# A nanobody interface with TsaE

The target was tRNA threonylcarbamoyladenosine biosynthesis protein TsaE, from Bacteroidota.

Target sequence: MEITYHISQIDKVAEHLWREHKDKKIWAFYAPMGAGKTTLIKELCNKVLGCKDVVSSPTFAIVNEYVSPIEGNIFHMDWYRLADEQEIVAAGVEETLTSGARCFVEWPERAPLLLPKDALLLQIDILPADERRVFDKSPE

Starting nanobody, numbered sequentially along the chain: QLQLVESGGGLVQAGGSLRLSCTASGSIYQMGWFRQGPGKEREFVAYINWDSGYTYYADSVKGRFTISRDNAKNTLYLQMNSLKSEDTAVYYCAAVPLSYSRFDVWGKGTRVTVSS

Co-folded model of the target and the binder:
């Protein structure tokens, strides 16, 4: 399944993606900088899952934790700088991914071997006129 | 700095085929083709995601054009089959870099003329 949307419609896209894929605990977002992946995660966390936290990319912390009345603890990860961290940080990320918790991962291509095989792999491609195309790129 | 160099344009009879090439330097998220026909605005033709190889086509070319890439040569291709006079245009190679969320880098274009 794929969705073509204007960047102003991200809230509706978040609702649709949740409805279709909520059974997948780990969601990995493949997109270029500025494509709207953090905004999509914000809409998922705040609007769909009821988190009251301020959602932003965890550029420094690698992992932010939010609390959802629906899903419990949610871990929002950004792996852009993960290779620059000590091995103990990467081990903590891997432990979180295998814990059964809800995880949203930005820049998963920076550490692809850490992703569980059953992770949802979402690719966001760029179209003209501020449009995007999002789809599940998971292998069969 | 990302740079794009197109080649392969020319004159072809309707029903014929052409293959366009575009060599790129630098880090790429997506590459695609756009075209501008005489007296028309520039329009999207097709793109390919550089890593995954997933493609997307404008309806007007679907089934006739094939976009592909060779990651080792950092080269984008457009195979154009069953060409129509409406396909006459300057074709532009364009790229979305990893650092930006738009088709930000453009080639100079290559002219395709389809005669009847």
């Amino acid at each position: 399944m794929e969705i073509t949307y204007h960047i102003s419609q991200i809230d509706k896209v978040a609702e649709h993606l949740w409805r279709e894929h909520k059974d997948k605990k780990i969601w990995a977002f493949y997109a270029p900088m500025g494509a709207g992946k953090t905004t999509l995660i914000k809409e998922l966390c705040n609007k769909v899952l009821g988190c009251k936290d301020v959602v932003s990319s965890p550029t420094f912390a690698i992992v932010n934790e939010y609390v959802s009345p629906i899903e419990g603890n949610i871990f929002h990860m950004d792996w852009y700088r993960l290779a620059d961290e000590q091995e103990i940080v990467a081990a903590g990320v891997e432990e979180t991914l295998t814990s059964g918790a809800r995880c949203f991962v930005e820049w998963p291509e920076r550490a692809p071997l850490l992703l569980p095989k059953d992770a949802l792999l979402l690719q966001i491609d760029i179209l003209p006129a501020d449009e995007r195309r999002v789809f599940d790129k998971s292998p069969e | 700095q990302l740079q794009l160099v197109e080649s392969g344009g020319g004159l072809v009879q309707a029903g014929g085929s052409l293959r366009l090439s575009c060599t790129a330097s630098g880090s790429i998220y997506q590459m695609g083709w756009f075209r501008q026909g005489p007296g028309k605005e520039r329009e999207f033709v097709a793109y390919i995601n550089w890593d995954s190889g997933y493609t997307y086509y404008a309806d007007s070319v679907k089934g006739r054009f094939t976009i592909s890439r060779d990651n080792a040569k950092n080269t984008l291709y457009l195979q154009m089959n069953s060409l129509k006079s409406e396909d006459t245009a300057v074709y532009y190679c364009a790229a979305v870099p990893l650092s930006y969320s738009r088709f930000d880098v453009w080639g100079k274009g290559t002219r395709v003329t389809v005669s009847s």

All structures and effects on binding described here were computed, and none was measured in an experiment.

## Binder side chains around the target's Q123–P128 strand

The first candidate combined the binder replacements Y56G and Y100F, and it was predicted to bind far worse than the starting design. Y56 had rested against target L127 and R133, while Y100 had only grazed target P32 and M33. The variant could not be placed reliably on the target. Losing the ring at position 56 seemed the likelier cause, although neither change was tested alone.

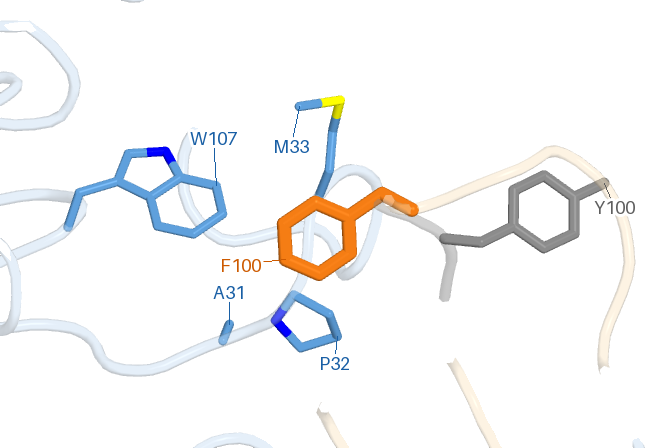
Y100F, overlaid on the earlier pose near target P32, M33 and W107, with the old side chain gray, the new one orange and target residues blue. In every panel, a dashed line is a polar contact in that particular model; a bond that most other predictions lack is treated as absent in the text.

Y56R alone was strongly disfavored by the calculation. No dependable binding position emerged. Arginine put a positive charge where an aromatic ring had met target L127 and R133, so repulsion from R133 may have added to a poorer fit.

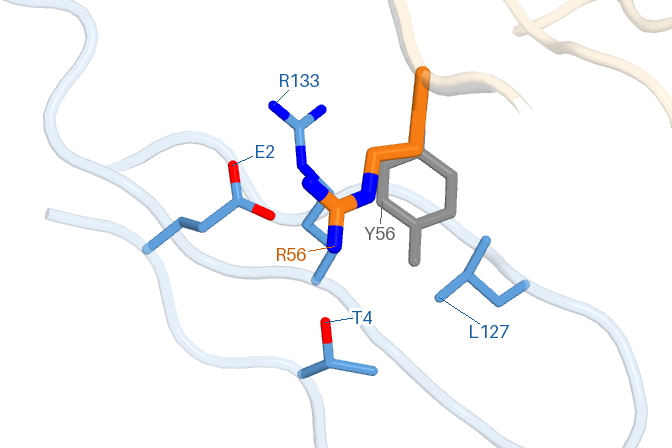
Y56R, overlaid on the earlier pose beside target L127 and R133.

With Y29F and Q30L together, predicted affinity decreased sharply. Binder Y29 had hydrogen-bonded to the backbone of target Y30 and I124, and binder Q30 to the backbone of target I126. Neither new side chain could make such bonds, which may explain why the modeled complex became uncertain.

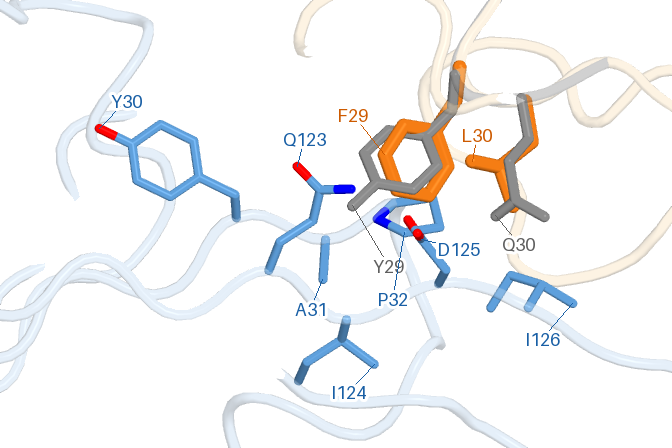
Y29F and Q30L, overlaid on the earlier pose near target Y30, I124 and I126.

The pair Y47L and L98A was expected to hurt binding greatly. Binder Y47 had hydrogen-bonded to target D125 and R133, whereas binder L98 had bonded to target M33 backbone to backbone. The variant's placement was unreliable. Since alanine could in principle keep a backbone bond, the lost tyrosine was the more plausible cause.

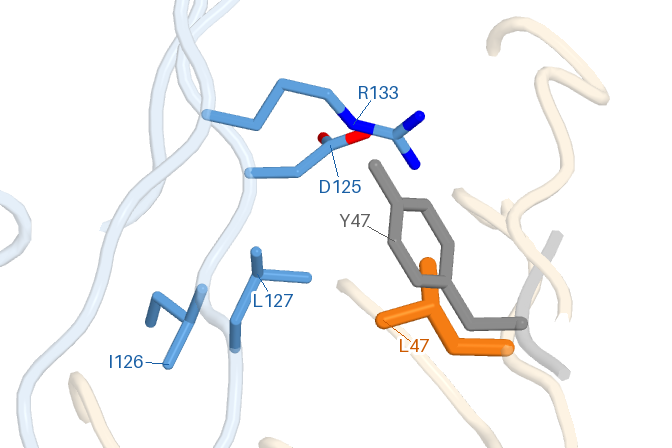
Y47L beside target D125, L127 and R133.

Y56F increased predicted affinity, and this candidate became the current lead. Phenylalanine lay against target L127 and R133 just as tyrosine had, so these contacts did not explain the gain. Taken with the glycine and arginine variants, the result suggested that the ring was the useful part here and the hydroxyl was dispensable.

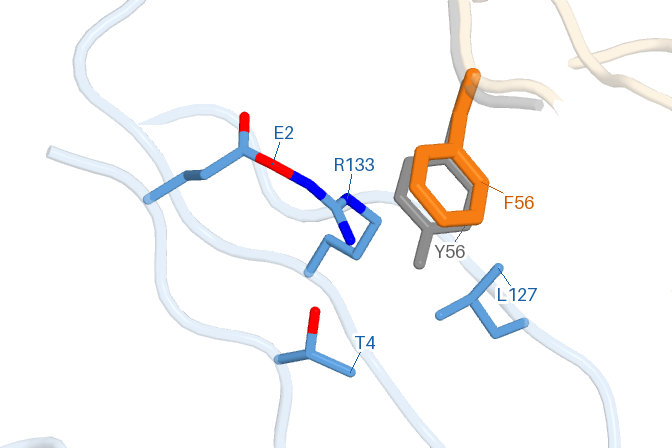
Y56F with target E2, T4, L127 and R133.

## CDR3 and CDR1 near the target's A31–A35 loop

S101T, made on the lead carrying F56, was predicted to bind much worse. Serine had sat close against target G34 and A35, with hydrogen bonds to the backbone of target M33 and G34. Threonine kept a hydroxyl but yielded no convincing complex, perhaps because its extra methyl group had no room so near the loop.

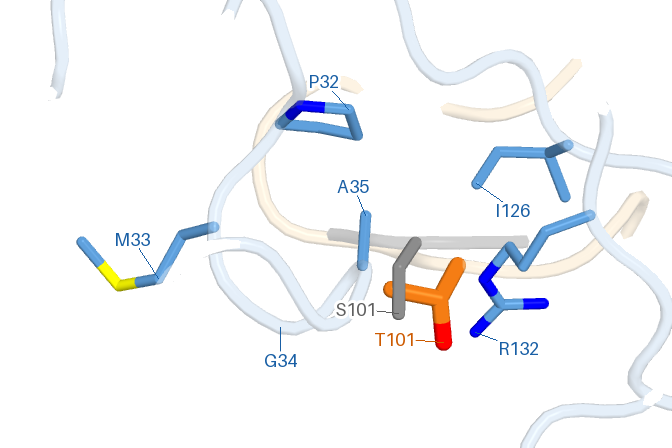
S101T beside target M33, G34 and A35.

Q30R was expected to reduce affinity substantially. Glutamine had fitted against target D125 and I126 while bonding to the I126 backbone. Arginine might have seemed a good partner for the acidic D125, but its binding arrangement remained unresolved. The length and amide group of glutamine probably suited this spot better than a positive charge.

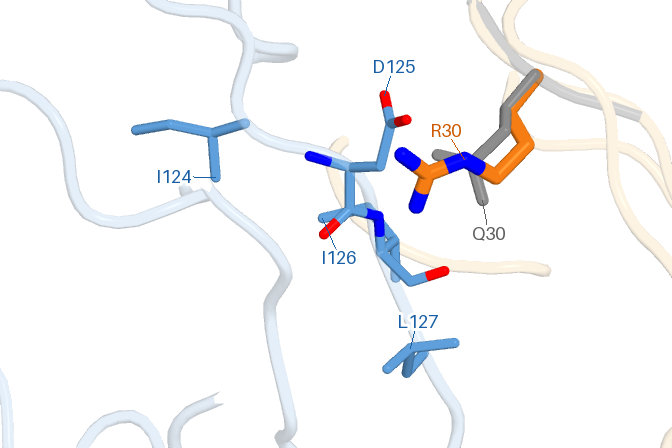
Q30R, overlaid on the earlier pose along target I124 to L127.

Y29I brought a large decrease in predicted affinity. Tyrosine had covered target A31 and P32 and reached the backbone of target Y30 and I124 with its hydroxyl. Isoleucine offered neither that reach nor a polar tip, a likely reason the variant could not be positioned with any certainty.

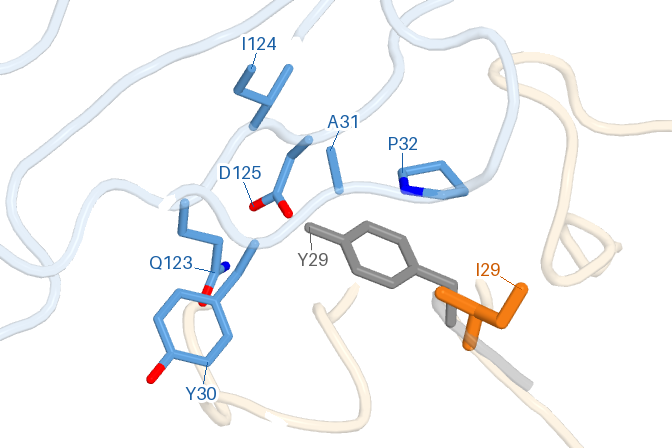
Y29I, overlaid on the earlier pose near target Y30, A31, P32 and I124.

L98F and Y100T together were favored by the calculation, and both joined F56 in the current lead. F98 kept the backbone hydrogen bond with target M33, and T100, like the tyrosine before it, only brushed target P32 and M33. Elsewhere, binder F103 gained contact with target I126. The benefit may have come from a small adjustment of CDR3, the binder loop holding these residues, but it could not be assigned to either replacement.

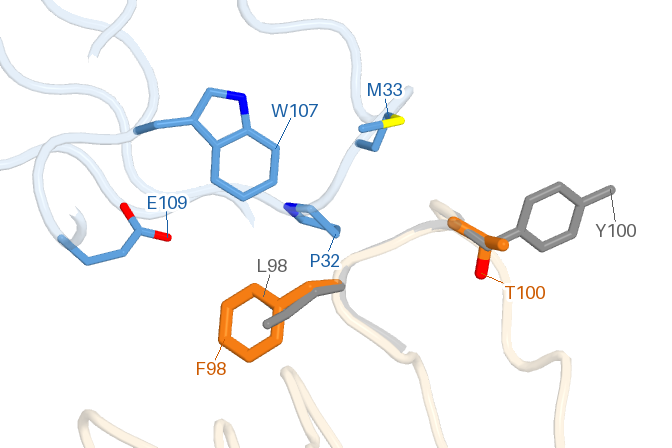
L98F and Y100T with target P32, M33, W107 and E109.

## The binder face over target D125, L127 and R133

Y47N was predicted to bind far worse than the new lead. Tyrosine had hydrogen-bonded to target D125 and lain across D125, L127 and R133, whereas asparagine bonded to the target I126 backbone instead. Binder N49 gained a hydrogen bond to target Q123, but binder F44 lost contact with target L127, and binder Y54 lost its bond to target R133. The new polar contacts apparently could not make up for a large ring that also supported its neighbors.

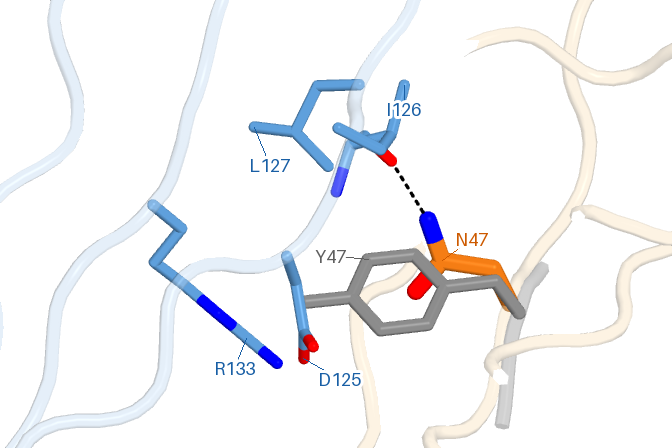
Y47N beside target D125, I126, L127 and R133.

Combining Q30V with the reversion F56Y lowered predicted affinity steeply. Valine could not supply glutamine's side-chain bond to the target I126 backbone, and tyrosine undid the earlier gain beside target L127 and R133. Both may have contributed, but the modeled complex was too uncertain to show new contacts.

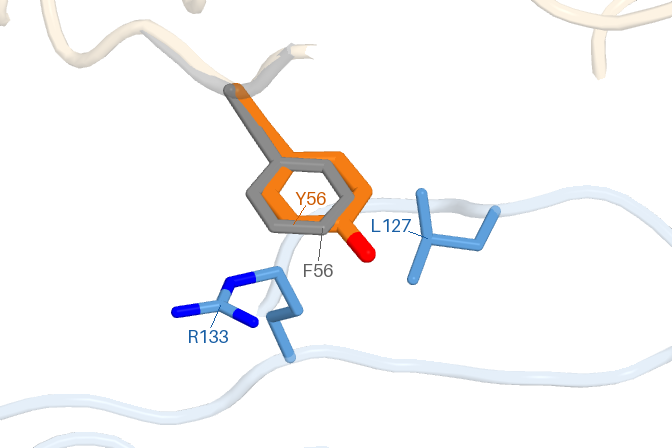
F56Y, overlaid on the earlier pose next to target L127 and R133.

Q30I with Y54F was heavily disfavored by the calculation. In the current lead, Y54 hydrogen-bonded to target E2 and R133 and leaned on target F135. Phenylalanine removed its hydroxyl, while isoleucine removed the amide that had bonded to target I126. No clear binding mode remained, and the two losses could not be separated.

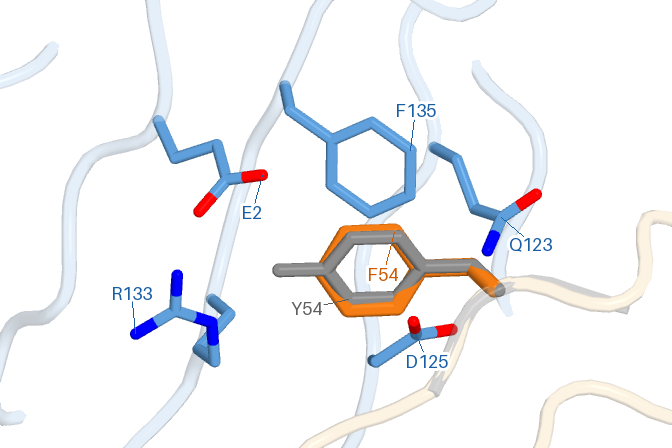
Y54F, overlaid on the earlier pose near target E2, R133 and F135.

Y54Q on its own was expected to hurt binding severely. Although glutamine could form hydrogen bonds, the candidate had no trustworthy placement. Tyrosine probably did two jobs, laying a flat ring against target F135 while holding its hydroxyl toward target E2 and R133, and a flexible amide was unlikely to do both.

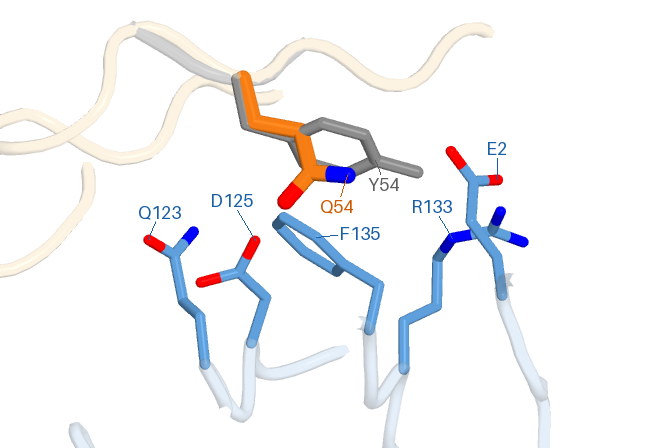
Y54Q, overlaid on the earlier pose among target E2, R133 and F135.

A candidate carrying Y47D and F56Y was predicted to bind much worse. Aspartate removed the ring that had spanned target D125, L127 and R133, and it risked charge repulsion from D125. The reversion at position 56 probably added to the cost, though no reliable structure was available to show how.

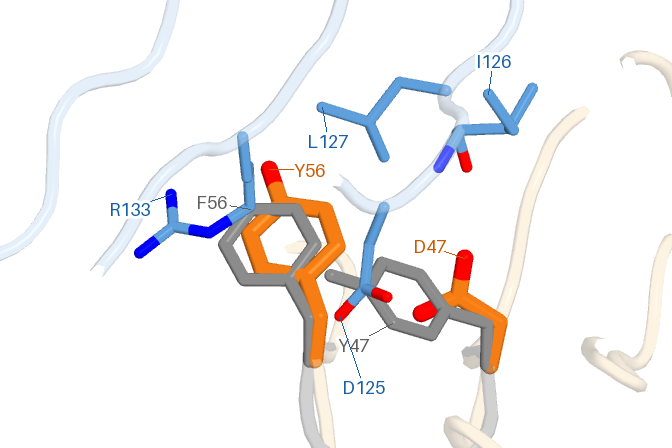
F56Y and Y47D, overlaid on the earlier pose near target D125, L127 and R133.

When Y47R was paired with S101Y, predicted affinity fell a long way. The binder's position became ill-defined, and either replacement could have been responsible. Arginine traded the ring at position 47 for a positive charge near target R133, while tyrosine added bulk where serine had nestled against target G34 and A35.

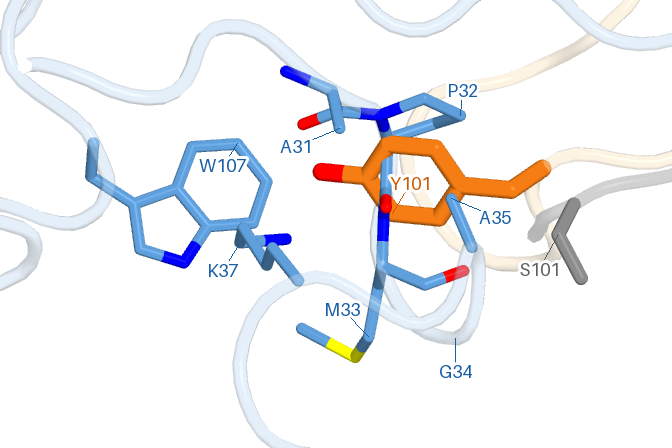
S101Y, overlaid on the earlier pose by target M33, G34, A35 and K37.

## Binder aromatics near target Y30, I126 and F135

Y29R was expected to reduce affinity greatly. Arginine could in principle donate hydrogen bonds to the backbone of target Y30 and I124, which tyrosine had engaged, yet no credible complex resulted. A flexible, charged chain was probably a poor substitute for the ring against target Y30, A31 and P32.

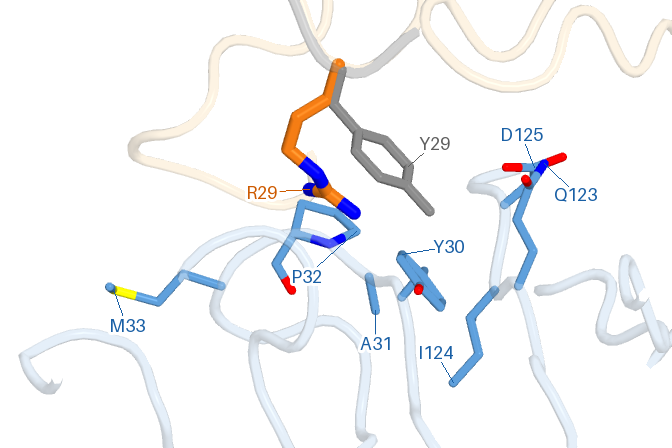
Y29R, overlaid on the earlier pose beside target Y30, A31, P32 and I124.

Y29K was strongly disfavored by the calculation. Its docking was too uncertain to show any substitute for tyrosine's bonds to target Y30 and I124. Together with the other variants at position 29, it suggested that this site called for a ring and a neutral polar tip in the same side chain.

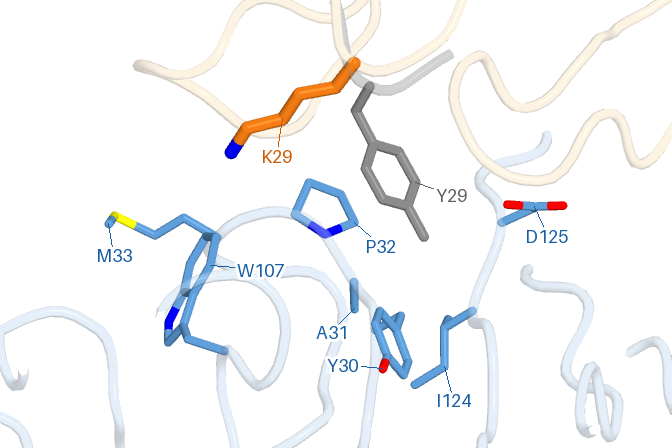
Y29K, overlaid on the earlier pose with target Y30, P32 and I124.

Y54K with F103W decreased predicted affinity, though less drastically than the other losses, and the lead was retained. K54 still touched target F135 but lacked the hydrogen bonds to target E2 and R133. W103 bonded to the target I126 backbone in place of phenylalanine's nonpolar contact with that residue. Binder F44 also lost touch with target L127, as did binder V96 with target P32. The new bond apparently did not offset these losses.

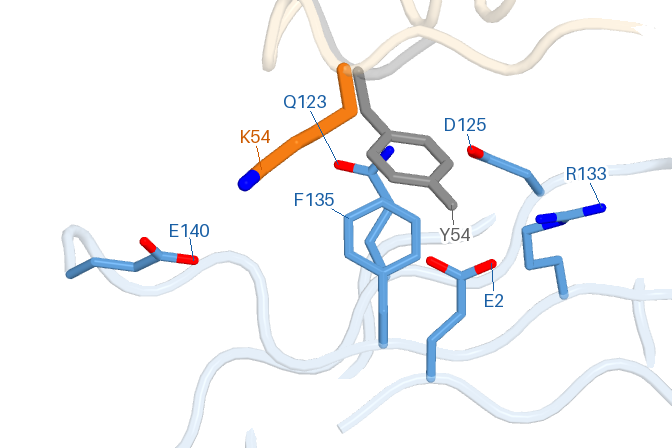
Y54K near target E2, R133 and F135.

## The whole interface

The best design overall carried Y56F, L98F and Y100T. It was predicted to bind far better than the starting nanobody, and its interface was modeled with confidence.

Final sequence: QLQLVESGGGLVQAGGSLRLSCTASGSIYQMGWFRQGPGKEREFVAYINWDSGYTFYADSVKGRFTISRDNAKNTLYLQMNSLKSEDTAVYYCAAVPFSTSRFDVWGKGTRVTVSS

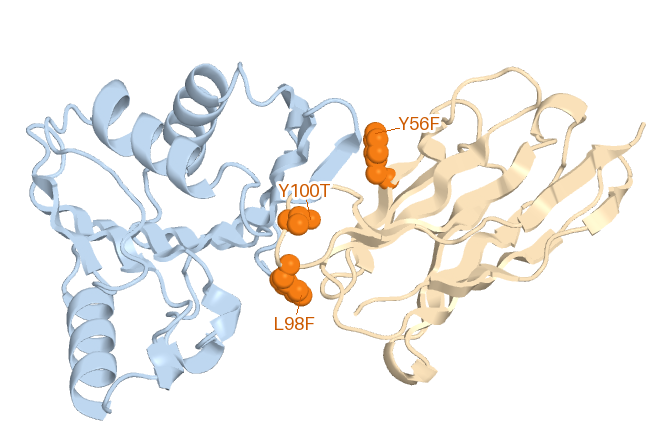
The final complex, with the target pale blue, the binder pale orange and the side chains changed by Y56F, L98F and Y100T as orange spheres.

The predictions favored a binder that met the target's exposed backbone with neutral polar side chains. Binder Y29 bonded to target Y30 and I124, binder Q30 to target I126, and the small binder S101 to the target loop at M33 and G34. Around target D125, L127, R133 and F135, they favored aromatic rings: hydrogen-bonding tyrosines at binder positions 47 and 54, and phenylalanine at 56. In CDR3, F98 and T100 were favored as a pair, with F103 resting on target I126.

Other modeled contacts were never probed by replacement. Binder F34, F44 and V96 supplied nonpolar surface, binder N49 and S52 hydrogen-bonded to target D125 and Q123 respectively, and binder D51 formed a salt bridge with target K137.

The calculations argued against removing the rings at binder positions 29, 47, 54 and 56, introducing charge at those sites or at 30, and enlarging S101. Nonpolar replacements for Q30 were also disfavored, although each came with another change. Above all, the predictions favored keeping the existing rings and hydrogen bonds together over trading a well-fitted aromatic contact for a new polar one.